The binder covered a mostly helical patch of TsaE, a tRNA threonylcarbamoyladenosine biosynthesis protein from Gammaproteobacteria. Small alanine side chains made this surface shallow, with charged residues around it and a tyrosine near the chain's end.

The target sequence: MTTVINFDLPDEAATRALGAALLDQAPDAGGRTLWVALHGPLGAGKSTLVRGALAALGWDGPVPSPTYTLVEPYTVDREVWHLDLYRLGDASEWDELGVEDAAPDCLLIEWPERIPELASRFDLHVSLDYREASRVVQLQASSPTGAQWLSRLRGYFQPIT

The starting design, a 65-residue minibinder: SFRRIFLEVLARVARVLGDSSSPYFREAFRAFRELLAENIGDEAEFERRLQEAAREVLERYRRER

A model of the two together, with the target as the first chain:
Amino acid sequence: MTTVINFDLPDEAATRALGAALLDQAPDAGGRTLWVALHGPLGAGKSTLVRGALAALGWDGPVPSPTYTLVEPYTVDREVWHLDLYRLGDASEWDELGVEDAAPDCLLIEWPERIPELASRFDLHVSLDYREASRVVQLQASSPTGAQWLSRLRGYFQPIT
Amino acid sequence: SFRRIFLEVLARVARVLGDSSSPYFREAFRAFRELLAENIGDEAEFERRLQEAAREVLERYRRER
């Protein structure tokens, strides 16, 4: 059973397509929120991935960056919240966002390392990085649900090796 | 694999549509999911069906623009 997958993303269109597959293949968590960590430097494609995922689920409006607003909620066939924790100061500010009380179906969280107390909460980690004119991506499971998720995604891409 | 072909053809559709064409992207995605669910046993046939669905979506996109 695979817990880590690495592969190339040649352009933004490939990143959007990955986003679509990511949320389409989300496992049933029995009502529990699915937690996805989005890692990578500014401009590596985190928001592009989110845009592709939301578009596939029927969102046809704007997808603004949550860097300023902290939280961007989306109602599609499920509740998806896109968060950016870069500007968040500490865990008490996290609690004030009301995320856990709202319990959306899926959380897509950029800059998760800013609140280290959340580290054990994630099911899946998506890490994007630059590779010359393209990107590389690593998908890593960090829970049993994440492992199921990654298994469902495995057929969608050719590993770098 | 069938899913790799799925992703590759979907990326090609996204490349043609660009950022501004979410409804057409969703339409292609849904059509591709239906084809995947048909359990077509031959990868070449599956790819041909995906390309046909993509062409139909992109032709509508061009007409309505």
């Amino acid at each position: 059973m695979t817990t880590v997958i690495n592969f190339d993303l040649p352009d933004e269109a490939a990143t959007r397509a990955l986003g679509a597959a990511l949320l389409d293949q989300a496992p049933d968590a029995g009502g529990r929120t699915l937690w996805v960590a989005l890692h990578g430097p500014l401009g590596a494609g985190k928001s592009t991935l989110v845009r592709g995922a939301l578009a596939a689920l029927g969102w046809d409006g704007p997808v603004p960056s949550p860097t300023y607003t902290l939280v961007e909620p989306y109602t599609v066939d499920r509740e998806v919240w896109h968060l950016d924790l870069y500007r968040l100061g500490d865990a008490s500010e996290w609690d004030e966002l009301g995320v856990e009380d709202a319990a959306p179906d899926c959380l897509l969280i950029e800059w998760p390392e800013r609140i280290p107390e959340l580290a054990s909460r994630f099911d899946l980690h998506v890490s994007l990085d630059y590779r010359e004119a393209s990107r590389v991506v690593q998908l890593q499971a960090s829970s049993p649900t994440g492992a199921q998720w990654l298994s469902r995604l495995r057929g969608y891409f050719q590993p770098i090796t | 694999s069938f899913r790799r072909i799925f992703l590759e053809v979907l990326a090609r559709v996204a490349r043609v549509l660009g950022d501004s064409s979410s409804p057409y992207f969703r339409e292609a995605f849904r059509a591709f999911r239906e084809l995947l669910a048909e359990n077509i046993g031959d990868e070449a046939e599956f790819e041909r069906r995906l390309q046909e669905a993509a062409r139909e979506v992109l032709e509508r996109y061009r007409r309505e623009r």

Nothing was measured in a lab; every structure and outcome here was computed.

The binder's first helix lay across the target's Ala13, Ala17 and Tyr156, and its second across Ala20, Asp24, Ala55 and Ala56. Each step made swaps in the binder and was compared with the running best.

Changing arginine 3 to alanine and alanine 14 to glutamine was predicted to weaken binding. In the first helix, Arg3 had rested on the target's Gly155 and Tyr156 and hydrogen-bonded to the Arg152 backbone, while Ala14 had sat against the target's Ala13. The variant could not be placed reliably, so lost packing and crowding were only possible causes.

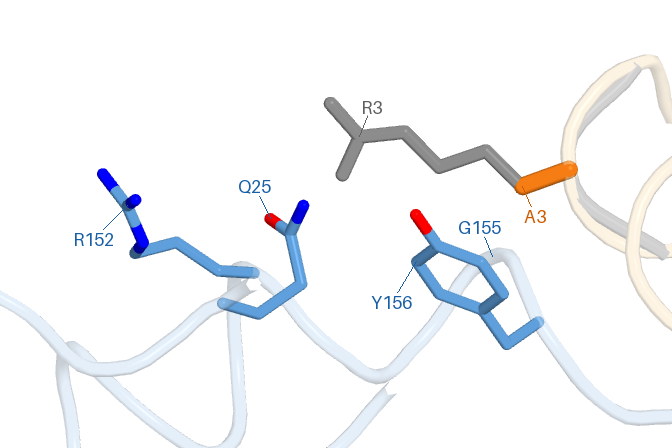
Arginine 3 to alanine, overlaid on the earlier pose near Gly155 and Tyr156, with the old side chain gray, the new orange and target residues blue. The close-ups each come from a single predicted structure, whose polar contacts are dashed; a bond that most other predictions lack is treated as absent in the text.

With arginine 3 to methionine, phenylalanine 6 to isoleucine and arginine 26 to methionine, the design underperformed in silico. Phe6 had leaned on the target's Tyr156, and Arg26, in the second helix, on its Gly58. Isoleucine may have replaced the ring poorly, but no dependable pose emerged. The starting design remained the running best.

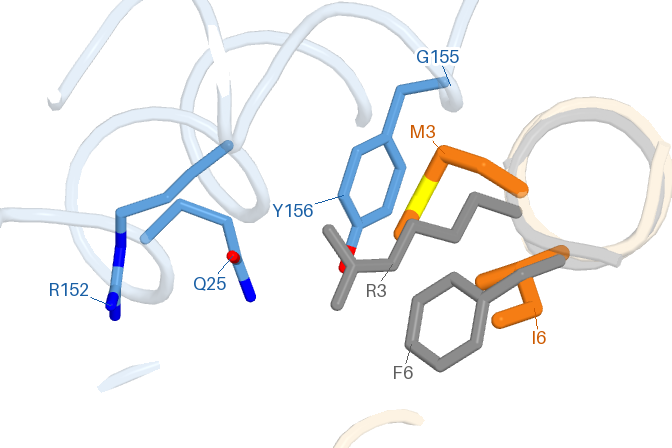
Arginine 3 to methionine and phenylalanine 6 to isoleucine, overlaid on the earlier pose near Gly155 and Tyr156.

Predicted affinity rose with leucine 7 to methionine. Leucine had touched the target's Ala17 and Tyr156; methionine held both and also reached Ala21 and Phe157. Its longer, unbranched side chain probably fitted further into this nonpolar patch. As a lone swap it earned the credit, and it entered the running best.

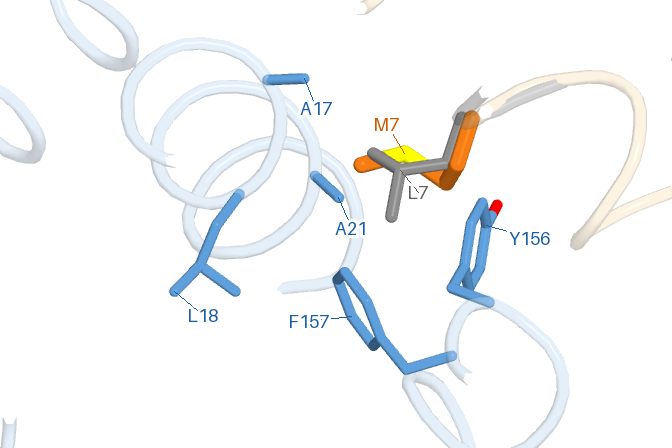
Leucine 7 to methionine among Ala17, Ala21, Tyr156 and Phe157.

Next, alanine 11 to lysine and glycine 18 to leucine made the design less likely to bind, by the model. Lys11 touched the target's Ala14 as alanine had, but Leu18, in the loop between helices, lost glycine's faint contact with the target's Arg16. The binder's Asp19 also lost its salt bridge to Arg16, and Met7 slipped off Ala21. The loop may have needed glycine's flexibility, and neither swap was retained.

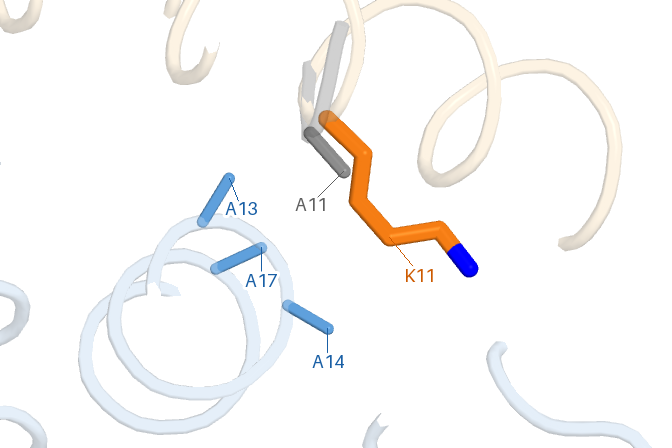
Alanine 11 to lysine beside Ala13, Ala14 and Ala17.

Alanine 11 to proline, paired with aspartate 19 to glutamate, was predicted to destabilize the complex severely. Ala11 had packed on the target's Ala14, and Asp19 had lain near both its Arg16 and its like-charged Glu12. No trustworthy pose remained. Proline in mid-helix breaks backbone hydrogen bonding, which made it the likelier culprit.

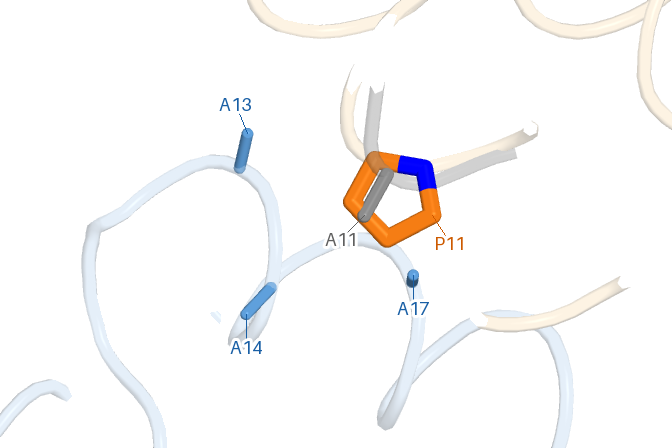
Alanine 11 to proline near Ala13, Ala14 and Ala17.

Predicted affinity fell sharply with phenylalanine 6 to methionine, methionine 7 to leucine and phenylalanine 29 to isoleucine. This step reversed the gain at position 7 and removed the rings lying on the target's Tyr156 and on its Ala20, Asp24 and Ala56. Both helices probably lost packing, though the binder's placement was too uncertain to tell.

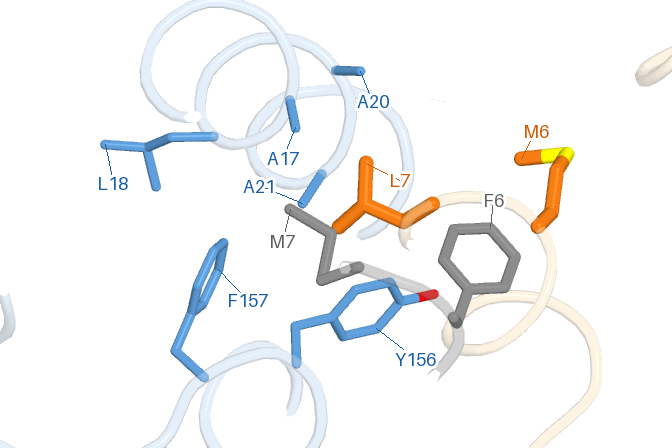
Methionine 7 to leucine and phenylalanine 6 to methionine near Ala17, Ala21 and Tyr156.

A design carrying arginine 3 to leucine and phenylalanine 29 to valine underperformed badly in silico. Leucine could not supply Arg3's side-chain hydrogen bonds to the target backbone, and valine was probably too short to cover Phe29's patch. Without a credible pose, the effects could not be separated.

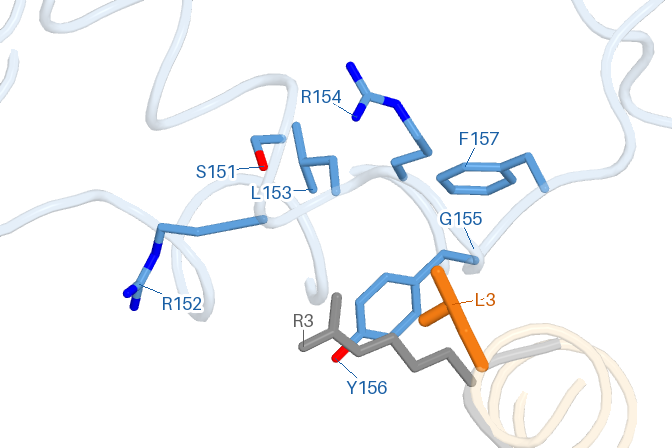
Arginine 3 to leucine, overlaid on the earlier pose near Arg152, Arg154 and Tyr156.

Arginine 26 to tryptophan with phenylalanine 29 to tyrosine was predicted to weaken binding greatly. The old residues had sat against the target's Gly58 and its Ala20, Asp24 and Ala56, respectively. A bulky indole or an added hydroxyl may have fitted poorly there, but the model settled on no arrangement.

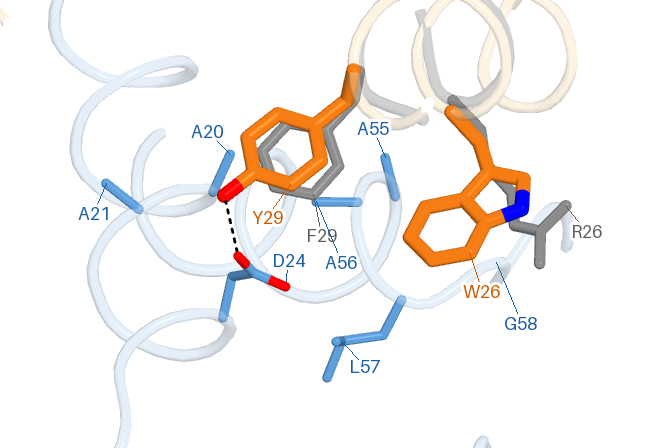
Phenylalanine 29 to tyrosine and arginine 26 to tryptophan near Ala20, Asp24, Ala56 and Gly58.

Alanine 11 to serine left predicted affinity essentially unchanged. Serine touched the target's Ala14 just as alanine had, and its hydroxyl found no partner. The running best still differed from the start only by Met7.

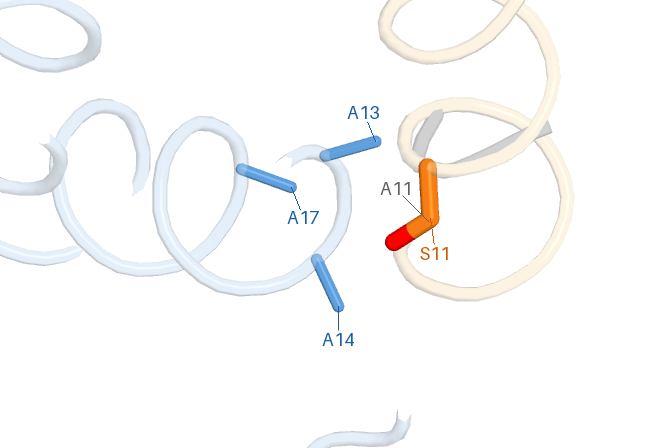
Alanine 11 to serine facing Ala13, Ala14 and Ala17.

After leucine 10 to lysine and arginine 33 to glutamate, the design was far less likely to bind, by the model. Leu10 had covered the target's Ala17, and Arg33 had formed a salt bridge with its Asp24. The pose became uncertain, but charge on a nonpolar patch and an acid facing an acid were both plausible penalties.

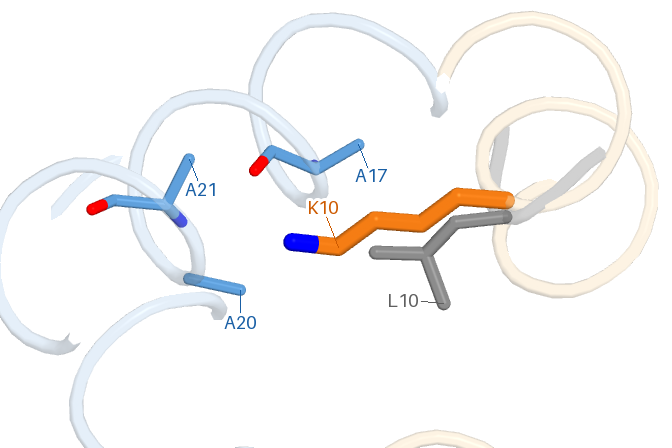
Leucine 10 to lysine, overlaid on the earlier pose near Ala17, Ala20 and Ala21.

Combining arginine 3 to serine with phenylalanine 29 to valine was predicted to destabilize the complex greatly. Smaller side chains replaced those on the target's Tyr156 and Ala20, and no reliable pose resulted. Every change to Phe29 had accompanied a large loss, suggesting that its ring mattered, although it was never swapped alone.

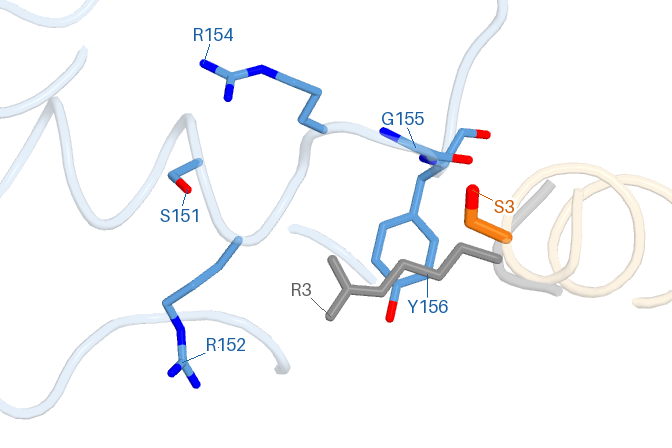
Arginine 3 to serine, overlaid on the earlier pose near Arg152, Gly155 and Tyr156.

Serine 22 to aspartate and arginine 26 to valine, both in the second helix, were predicted to strengthen binding. Serine had only grazed the target, whereas Asp22 formed salt bridges with its Arg16 and Arg51. Val26 kept the contact with the target's Gly58 and added Ala55 and Asp60. Charge pairing and compact packing apparently outweighed losses elsewhere, including the binder's Phe6 leaving Tyr156. Both swaps joined the running best.

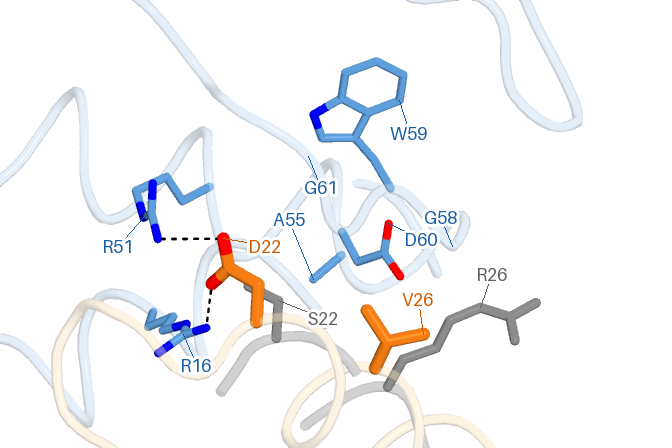
Arginine 26 to valine and serine 22 to aspartate near Arg16, Arg51, Ala55 and Gly58.

Methionine 7 to phenylalanine plus leucine 10 to glutamine sent predicted affinity steeply down. Both old residues had packed on the target's Ala17. A rigid ring may not have fitted where methionine did, and glutamine brought polarity to a nonpolar site, but no convincing pose was available to check either idea.

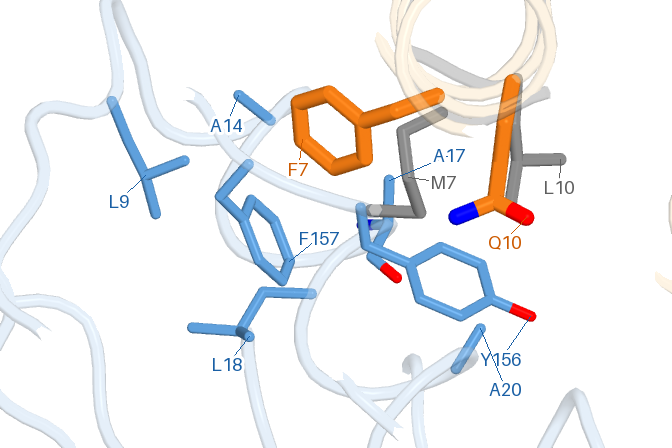
Methionine 7 to phenylalanine and leucine 10 to glutamine, overlaid on the earlier pose near Ala17, Tyr156 and Phe157.

The step with arginine 3 to proline, alanine 11 to isoleucine and aspartate 42 to serine outperformed the running best in silico. Pro3 gave up the hydrogen bond to the target's Arg152 but still packed on Gly155 and Tyr156, and proline is often tolerated in a helix's first turn. Arginine was therefore not essential there. Ile11 spread from the target's Ala14 onto Ala13 and Ala17, a plausible source of the gain, while loop position 42 made no lasting contact before or after. All three were carried forward.

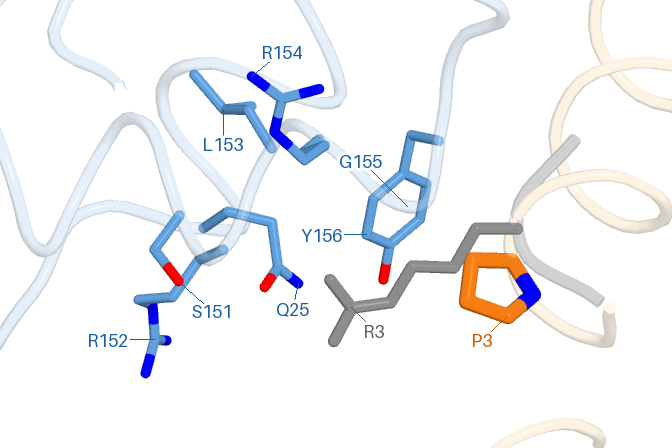
Arginine 3 to proline beside Arg152, Gly155 and Tyr156.

Together, glycine 18 to tryptophan, aspartate 19 to lysine and aspartate 22 to tyrosine made the design much less likely to bind, by the model. Gly18's backbone hydrogen bond to the target's Arg16 disappeared, as did Asp22's salt bridges. Tyr22 packed on the target's Arg51 and Ala55 and hydrogen-bonded to the Arg51 backbone, while Lys19 made no steady contact. The new contacts seemingly did not repay the losses, and the variant was dropped.

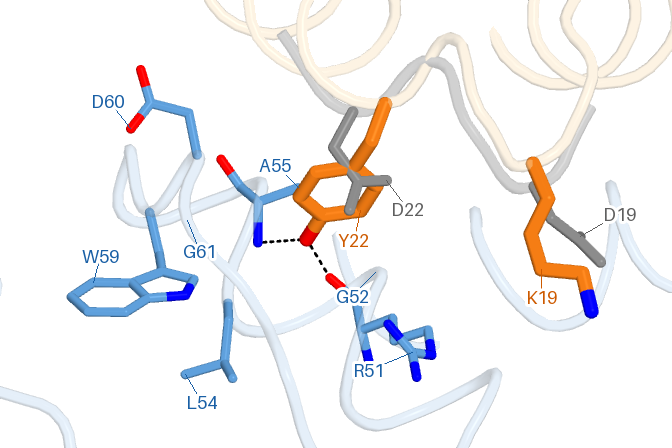
Aspartate 22 to tyrosine and aspartate 19 to lysine near Arg51 and Ala55.

Aspartate 19 to proline with phenylalanine 32 to leucine was predicted to stabilize the complex. Asp19 had sat close to the target's Glu12; proline removed that like-charge pairing and only brushed the surface. It may also have stiffened the loop. Position 32 stayed off the interface, and the binder's Phe6 regained the target's Tyr156. The pair entered the running best, their separate shares unknown.

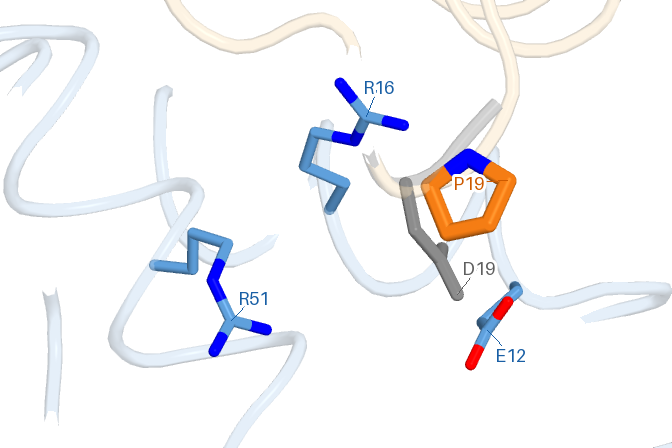
Aspartate 19 to proline near Glu12, Arg16 and Arg51.

Proline 3 to aspartate and phenylalanine 25 to tyrosine brought a large fall in predicted affinity. Pro3 had packed on the target's Gly155 and Tyr156, and Phe25 on its Arg16, Ala20 and Ala55. Both swaps made packing positions more polar, a possible explanation given that no firm pose was found.

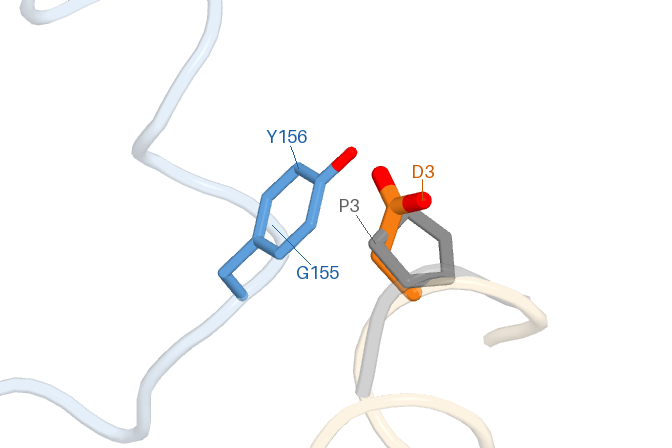
Proline 3 to aspartate, overlaid on the earlier pose near Gly155 and Tyr156.

The overall best carried Pro3, Met7, Ile11, Pro19, Asp22, Val26, Leu32 and Ser42. It far outperformed the start in silico, with a confidently modelled interface.

Its sequence: SFPRIFMEVLIRVARVLGPSSDPYFVEAFRALRELLAENIGSEAEFERRLQEAAREVLERYRRER

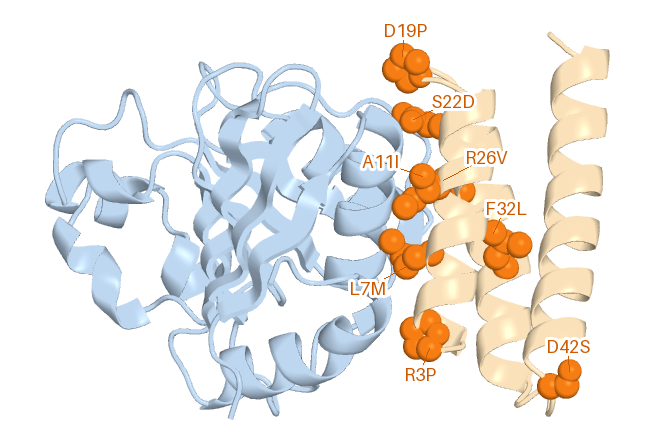
The final complex, with the target pale blue, the binder pale orange and side chains that differ from the start as orange spheres.

On this target, the predictions favored close nonpolar packing from both binder helices. The clearest preference was flexible methionine at 7, reaching the target's Ala21 and Phe157. Around it, the best design had proline at 3 and phenylalanine at 6 on the target's Tyr156, and leucine at 10 and isoleucine at 11 on its Ala17. The second helix used phenylalanines at 25 and 29 over the target's Ala20, with compact valine at 26.

At the rim, the favored design paired binder Arg15 with target Asp11 and binder Arg33 with target Asp24. It also kept aspartate at 22 beside the target's Arg51, although that contact ended as packing rather than a salt bridge. Its loop held glycine at 18 and uncharged proline at 19. The predictions disfavored designs with bulk at 18, proline at 11, polar residues at 10, an acid at 33 or replacements for the interface phenylalanines, though each of these warnings came from swaps made in combination.